The starting design was an 88-residue minibinder that laid its first two helices against a helical surface of a transglycosylase from Bacillaceae, with its third helix reaching only the edge of the site.

Target sequence: MTEFKCEVCATELSTELIQTEKKYDIDVAYVDCPECDNRFNMMFDNKDTIRIKNKIKKVKEIEHYLQLQLYREMLLVEDEYYRQTYNDLPVEEKELIGEYQSDIDKQKLKEYNRAIKDKRYDFKDLLRLM

Starting binder sequence: DSKYSLNNLTEADIDELDATFERLLFSDDSLYRRGATVMYMSALGVILNPDDDALRQGLFQTIAGIADYAQAGDRDGLRALVEEAEAQ

Predicted complex (target, then binder):
């Protein structure tokens, strides 16, 4: 919940008081102060600003999806480094140690795979927009 | 020559491309995961460049080519295309 104050009477105002109207093909978000009845226009949107806001939201979602892929790949590349280090050990040491034991954080890998799977359907939407 | 066309992309084609993308995205083979990333970034490039038909066609050909190679099991073709796309 976001709070702000009426500039006239200092009454605390909540975002729950926000109302909307459409005038001149402009969507106006406003608050009527419950104490002094002054109206405060807070946001003005038309087709253009809404379209741009929706594009910004989509770009942020795409960025998050790519960050998830990056974090998954970072776990995998760390494991690859230690696997190659193991592969380069002398045969005598490999026989003593046995098979390579991955120390990858399996819980984090599982979390990233789940999050990526939940977002993968964005690709289908991209294909439909072509 | 690919079976997929940007100018004639059907819902069945979309379903098939998406299924191929998912298979590559969750593959144990890092080349296949790189292929999925190239497919995704190429698709985004098509959407973000509505007025550049030559670019859109080239990016779509990359998507379709990766799908074609992956579906055929042609790992060498896939590698060549992925490496070419990543060099950009």
């Amino acid at each position: 919940m976001t709070e702000f104050k009426c500039e006239v009477c200092a009454t605390e105002l909540s975002t729950e008081l926000i109302q909307t109207e459409k005038k001149y093909d402009i969507d106006v978000a406003y608050v009527d102060c419950p104490e002094c009845d002054n109206r405060f226009n807070m946001m003005f949107d038309n087709k253009d600003t809404i379209r741009i806001k929706n594009k910004i939201k989509k770009v942020k979602e795409i960025e998050h999806y790519l960050q998830l892929q990056l974090y998954r790949e970072m776990l995998l590349v760390e494991d690859e480094y230690y696997r190659q280090t193991y592969n380069d050990l002398p045969v005598e040491e490999k026989e003593l140690i046995g098979e390579y034991q991955s120390d990858i954080d399996k819980q984090k890998l599982k979390e990233y795979n789940r999050a990526i799977k939940d977002k993968r359907y964005d690709f289908k939407d991209l294909l439909r927009l072509m | 020559d690919s079976k997929y066309s940007l100018n004639n992309l059907t819902e069945a084609d979309i379903d098939e491309l998406d299924a191929t993308f998912e298979r590559l995205l969750f593959s144990d083979d890092s080349l296949y995961r790189r292929g999925a990333t190239v497919m995704y970034m190429s698709a985004l490039g098509v959407i973000l460049n509505p007025d550049d038909d030559a670019l859109r066609q080239g990016l779509f050909q990359t998507i379709a080519g990766i799908a074609d190679y992956a579906q055929a099991g042609d790992r060498d073709g896939l590698r060549a295309l992925v490496e070419e796309a990543e060099a950009q």

Binder helix 1 ran along the target's C-terminal stretch, forming salt bridges with Lys124 and Arg128. Helix 2 spanned two largely nonpolar target patches, one around Ile62 and Tyr65, the other around Phe123 and Leu126. All structures were computed, and each change was judged from the predicted interface, not by measurement. Every step began from the best design so far, called the reference.

The first step, L17F, enlarged a helix 1 leucine that rested on target Leu127. The ranking hardly moved. Phe17 kept that partner, and binder Ile63 gained contact with target Met130, so the ring seemed to fit without adding much.

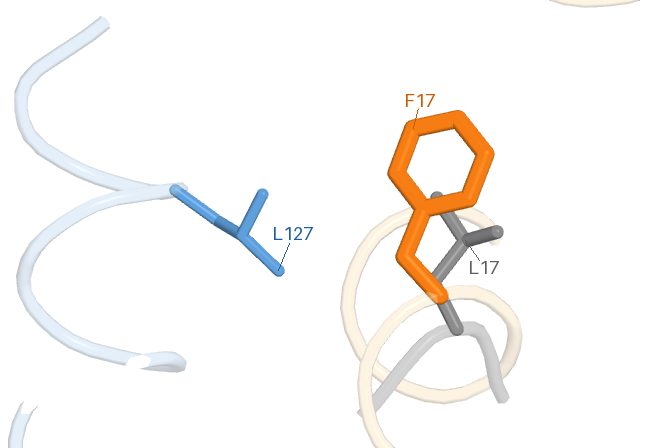
L17F beside target Leu127, with the old side chain gray, the new one orange and target residues blue. Only one of the repeated predictions is pictured each time, with dashes for its possible hydrogen bonds; some don't hold up in repeat predictions, and the text doesn't count them.

F21V shrank binder Phe21, which lay against target Phe123. The variant came out level with the reference. Valine still reached Phe123, and contacts gained elsewhere, such as binder Leu25 with target Tyr65, may have offset those lost along helix 2.

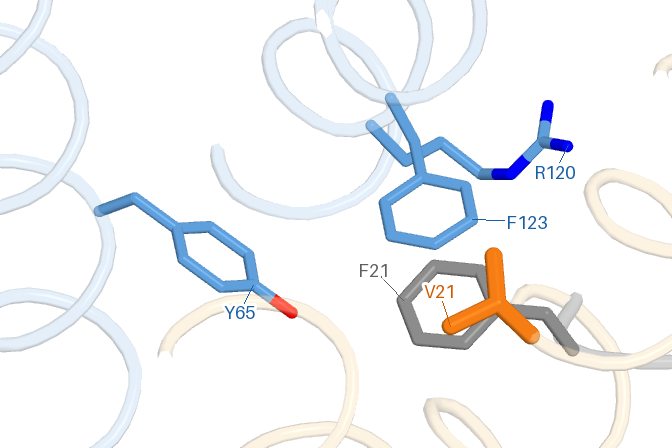
F21V with target Tyr65, Arg120 and Phe123.

Binder Phe26 leaned on target Asn113 and Lys117, and F26I exchanged its ring for a branched chain. This ranked worse. The complex could not be modelled with confidence, so no contacts were available to explain the result.

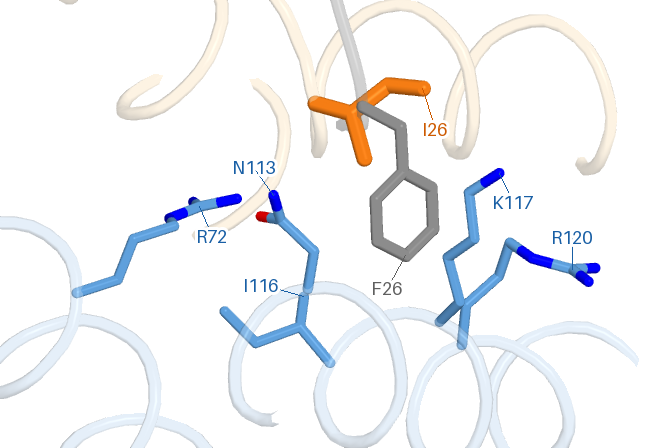
F26I with target residues including Asn113, Ile116 and Lys117.

The next step paired E11Q with I63K. Binder Glu11 formed a salt bridge with target Arg128, while binder Ile63 only grazed target Phe123 and Met130. The pair was disfavored by the calculation. Again no reliable placement emerged; either losing the salt bridge or bringing a charge near nonpolar residues could have been responsible.

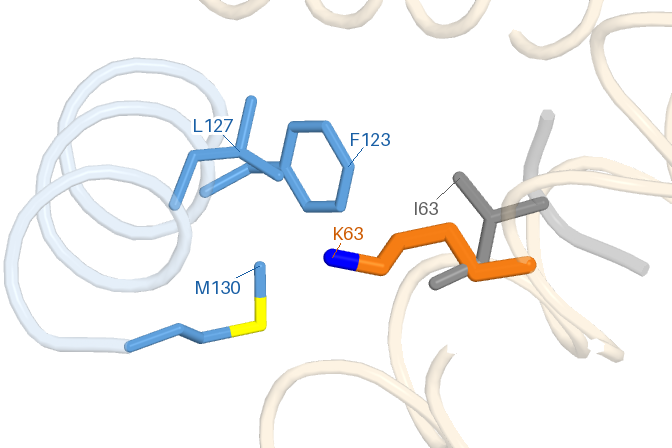
I63K with target Phe123, Leu127 and Met130.

D18N removed the charge from binder Asp18, which sat against target Lys124. The prediction was essentially unchanged. Asn18 touched both Phe123 and Lys124 of the target, suggesting that a negative charge was dispensable here.

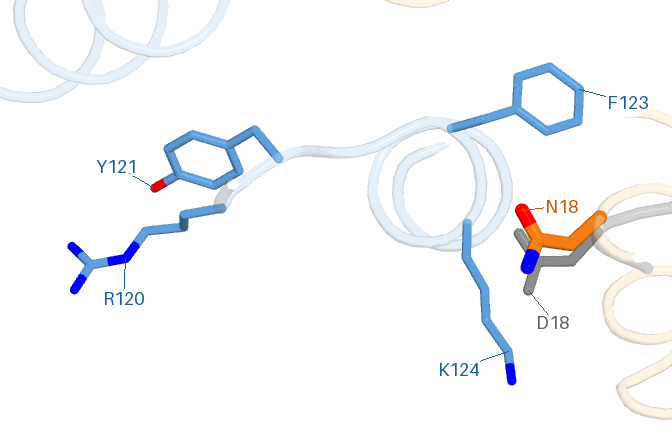
D18N with target Arg120, Tyr121, Phe123 and Lys124.

I14V trimmed one carbon from binder Ile14, a neighbor of target Lys124, Leu127 and Arg128. It ranked about the same. Valine kept the first two partners and lost Arg128, apparently a minor contact. The starting design was still the reference.

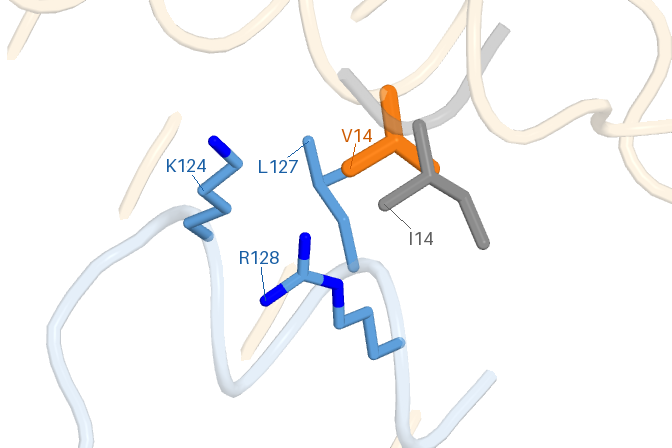
I14V with target Lys124, Leu127 and Arg128.

F21Y and I47V were then made together. Binder Phe21 touched target Phe123, and binder Ile47 touched target Leu126, Leu129 and Met130. The pair came out ahead in the prediction and became the reference. Tyr21 stayed on Phe123 and added a hydrogen bond to target Tyr65, while Val47 let go of Met130. Binder Leu25 and Leu44 also reached target Gln69 and Leu126, respectively. A tyrosine linking the two patches was a plausible cause, but neither replacement was tested alone.

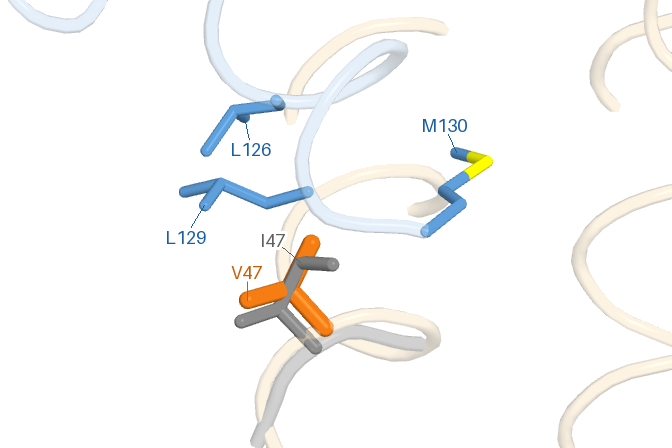
I47V with target Leu126, Leu129 and Met130.

D18N returned, now alongside L44I. Binder Asp18 lay against target Lys124, and binder Leu44 bridged target Ile62 and Leu126. The result was a predicted loss. Asn18 added contact with target Phe123 and a hydrogen bond to the Lys124 backbone, whereas Ile44 retained only Ile62. Since D18N had been neutral earlier, isoleucine's branching near the backbone may have fitted poorly, though the reference had changed in between.

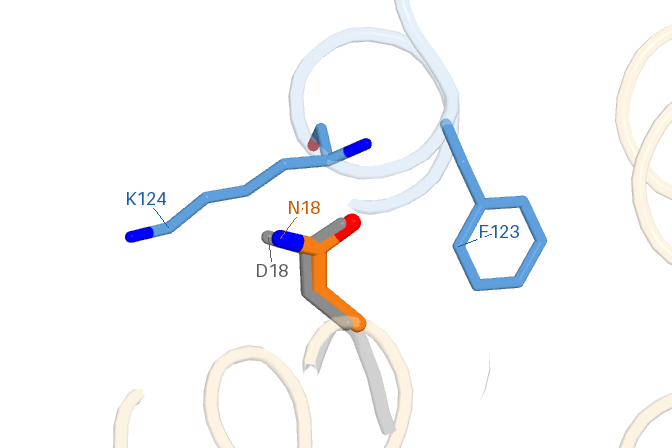
D18N with target Phe123 and Lys124.

Another step combined D18A with Y40H. Binder Asp18 touched target Lys124, while binder Tyr40 nestled among target Ile62, Tyr65, Leu66, Asp122, Phe123 and Leu126 and hydrogen-bonded to the Tyr121 backbone. This design came out behind. Ala18 still met Lys124, but His40 kept only Tyr65 and Phe123. The smaller, more polar ring probably filled the site less well, although its effect could not be separated from the alanine's.

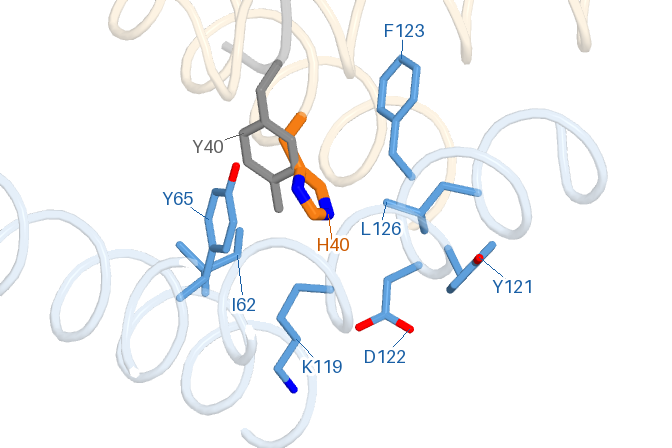
Y40H with target residues including Tyr65, Tyr121, Phe123 and Leu126.

L44A cut binder Leu44, between target Ile62 and Leu126, down to a methyl group. The calculation showed no clear preference. Ala44 touched only Ile62, but binder Met41 and Val47 picked up target Ile62 and Lys58, respectively, perhaps in compensation. Losing Leu126 was thus not necessarily costly in itself.

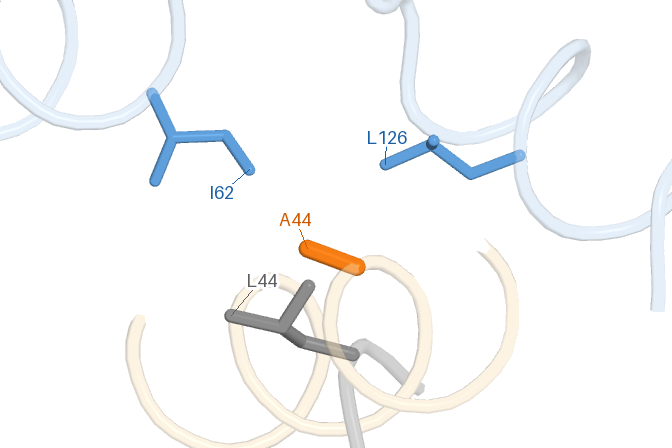
L44A with target Ile62 and Leu126.

L44W put a much larger side chain in place of the same leucine, next to target Ile62 and Leu126. It was predicted to stabilize the complex and was carried forward. Trp44 held both partners and extended to target Lys58, its broad ring probably covering more nonpolar surface. On helix 1, binder Asp18 gained a salt bridge and a backbone hydrogen bond with target Arg120, which binder Glu22 now touched too, so part of the benefit may have been indirect.

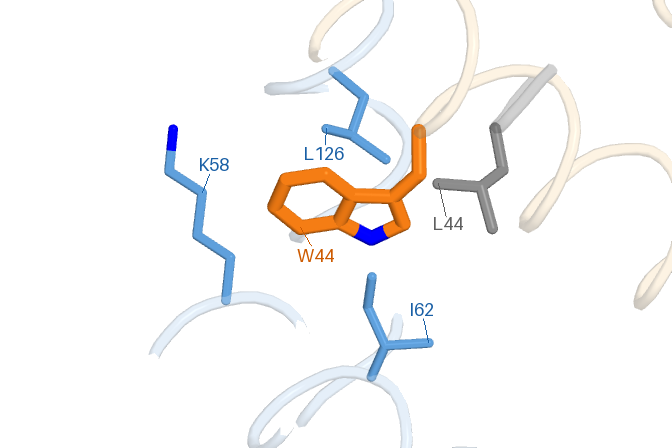
L44W with target Lys58, Ile62 and Leu126.

D18E lengthened binder Asp18, now paired with target Arg120 and resting on Lys124. The variant ranked worse. Glu18 hydrogen-bonded to the Lys124 backbone but lost its links to Arg120. The charge was the same, yet the extra carbon apparently put it in a less useful place.

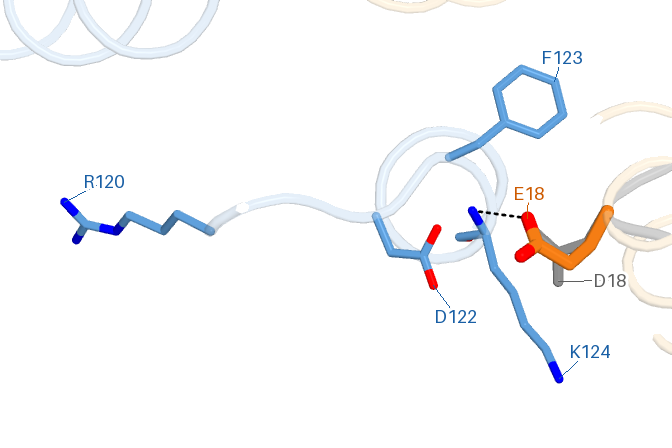
D18E with target Arg120, Asp122, Phe123 and Lys124.

F26K and R33W came next, as a pair. Binder Phe26 covered target Asn113, Ile116 and Lys117; binder Arg33 formed a salt bridge with target Glu73, close to the like charge of Arg72. The predicted loss was large. Neither new residue kept a consistent hold on the target, and the binder shifted, breaking the bonds from its Asp18 to Arg120 and its Tyr21 to Tyr65. Repulsion between Lys26 and target Lys117, the missing Glu73 salt bridge, or both may have dislodged it.

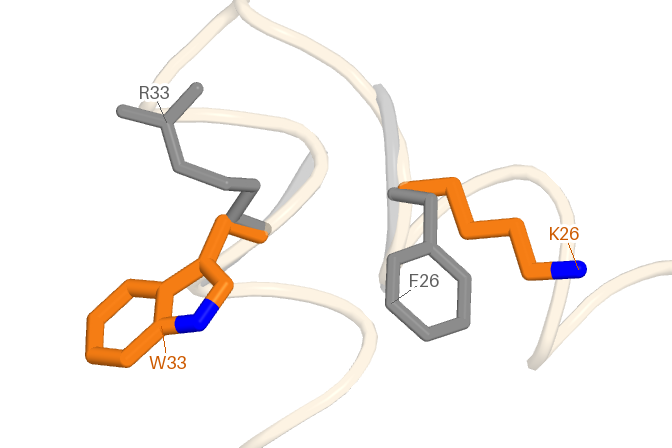
F26K and R33W, with the old binder laid onto the new pose and no target residue near enough to draw.

L17Q placed a polar amide where binder Leu17 met target Leu127. The calculation disfavored it. Gln17 only brushed target Phe123 and Leu127, and binder Asp18 and Glu22 lost their hold on target Arg120. Nonpolar contact here probably helped to seat helix 1.

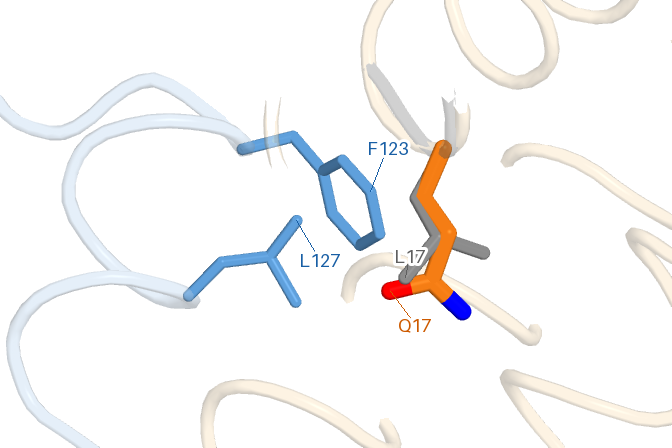
L17Q with target Phe123 and Leu127.

D18M exchanged binder Asp18, with its bonds to target Arg120 and contact with Lys124, for a flexible nonpolar residue. It ranked better and became the reference. Met18 gave up those bonds but lay against target Arg120, Tyr121, Phe123 and Lys124. Covering aromatic rings and the hydrocarbon stems of basic residues was seemingly worth more than a salt bridge, whose charges must compete with water.

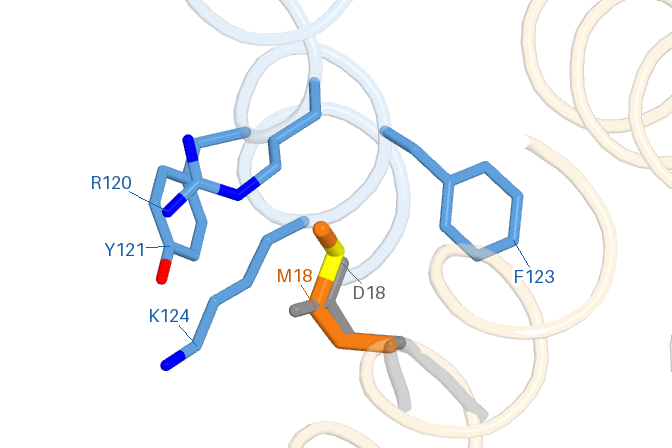
D18M with target Arg120, Tyr121, Phe123 and Lys124.

Y40L removed the ring of binder Tyr40, which in this reference touched target Tyr65 and Leu126. The replacement was predicted to destabilize the complex. Leu40 kept Tyr65 and traded Leu126 for target Phe123, suggesting that nonpolar character alone could not substitute for tyrosine's shape and reach.

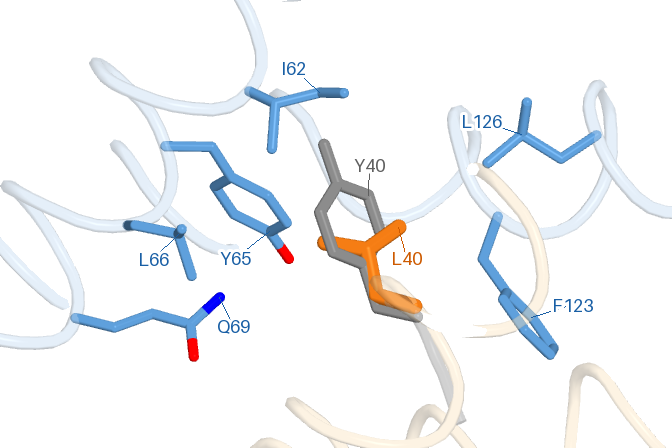
Y40L with target residues including Tyr65, Phe123 and Leu126.

Y40E put an acid in that tyrosine's place between target Tyr65 and Leu126. It came out far behind in the prediction. Glu40 touched only Tyr65, and probably paid both for lost packing and for carrying a charge into largely nonpolar surroundings.

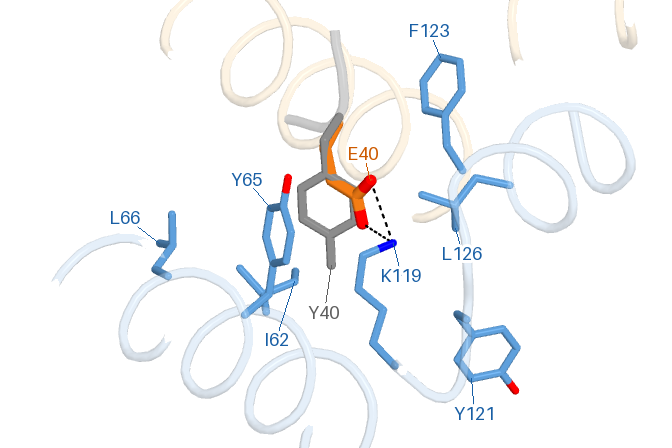
Y40E with target residues including Ile62, Tyr65, Phe123 and Leu126.

L17V shortened binder Leu17, still resting on target Leu127. There was little predicted difference, and the reference stood. Val17 touched target Phe123 as well as Leu127, consistent with a position where nonpolar character mattered more than size.

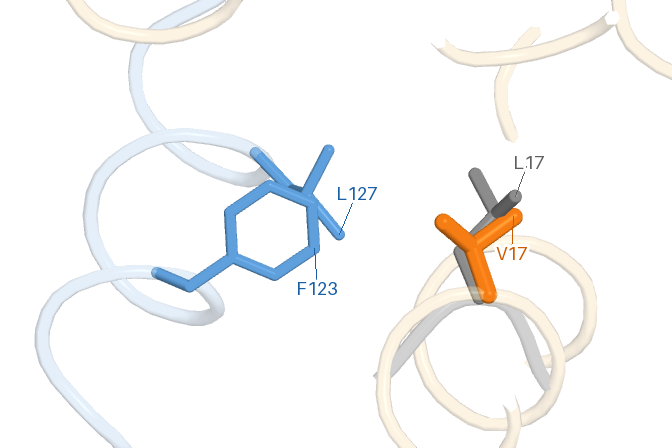
L17V with target Phe123 and Leu127.

The best design overall carried D18M, F21Y, L44W and I47V. It ranked far better than the starting design, and its interface was predicted with confidence.

Final binder sequence: DSKYSLNNLTEADIDELMATYERLLFSDDSLYRRGATVMYMSAWGVVLNPDDDALRQGLFQTIAGIADYAQAGDRDGLRALVEEAEAQ

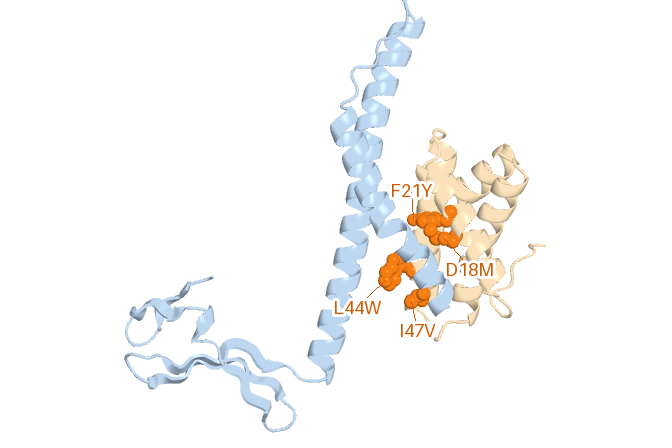
The whole final complex, with the target pale blue, the binder pale orange and side chains that differ from the start as orange spheres.

Against this target, the predictions favored broad nonpolar and aromatic coverage of the surface formed by Ile62, Tyr65, Phe123 and Leu126. On binder helix 2, that meant tyrosine at position 40 and tryptophan at 44. On helix 1, they favored methionine at 18 and a nonpolar residue at 17, where leucine, valine and phenylalanine fared alike. Binder Tyr21, hydrogen-bonded to target Tyr65, was favored together with Val47.

Around that core, the best design kept binder Phe26 and the salt bridges from binder Glu11, Asp15, Glu22 and Arg33 to target Arg128, Lys124, Arg120 and Glu73, respectively, though none of these bridges was tested alone. The predictions argued against leucine and especially glutamate at binder position 40, glutamine at 17, glutamate at 18 and isoleucine at 26. They also disfavored, as pairs, E11Q with I63K, D18N with L44I, D18A with Y40H and, most strongly of these, F26K with R33W.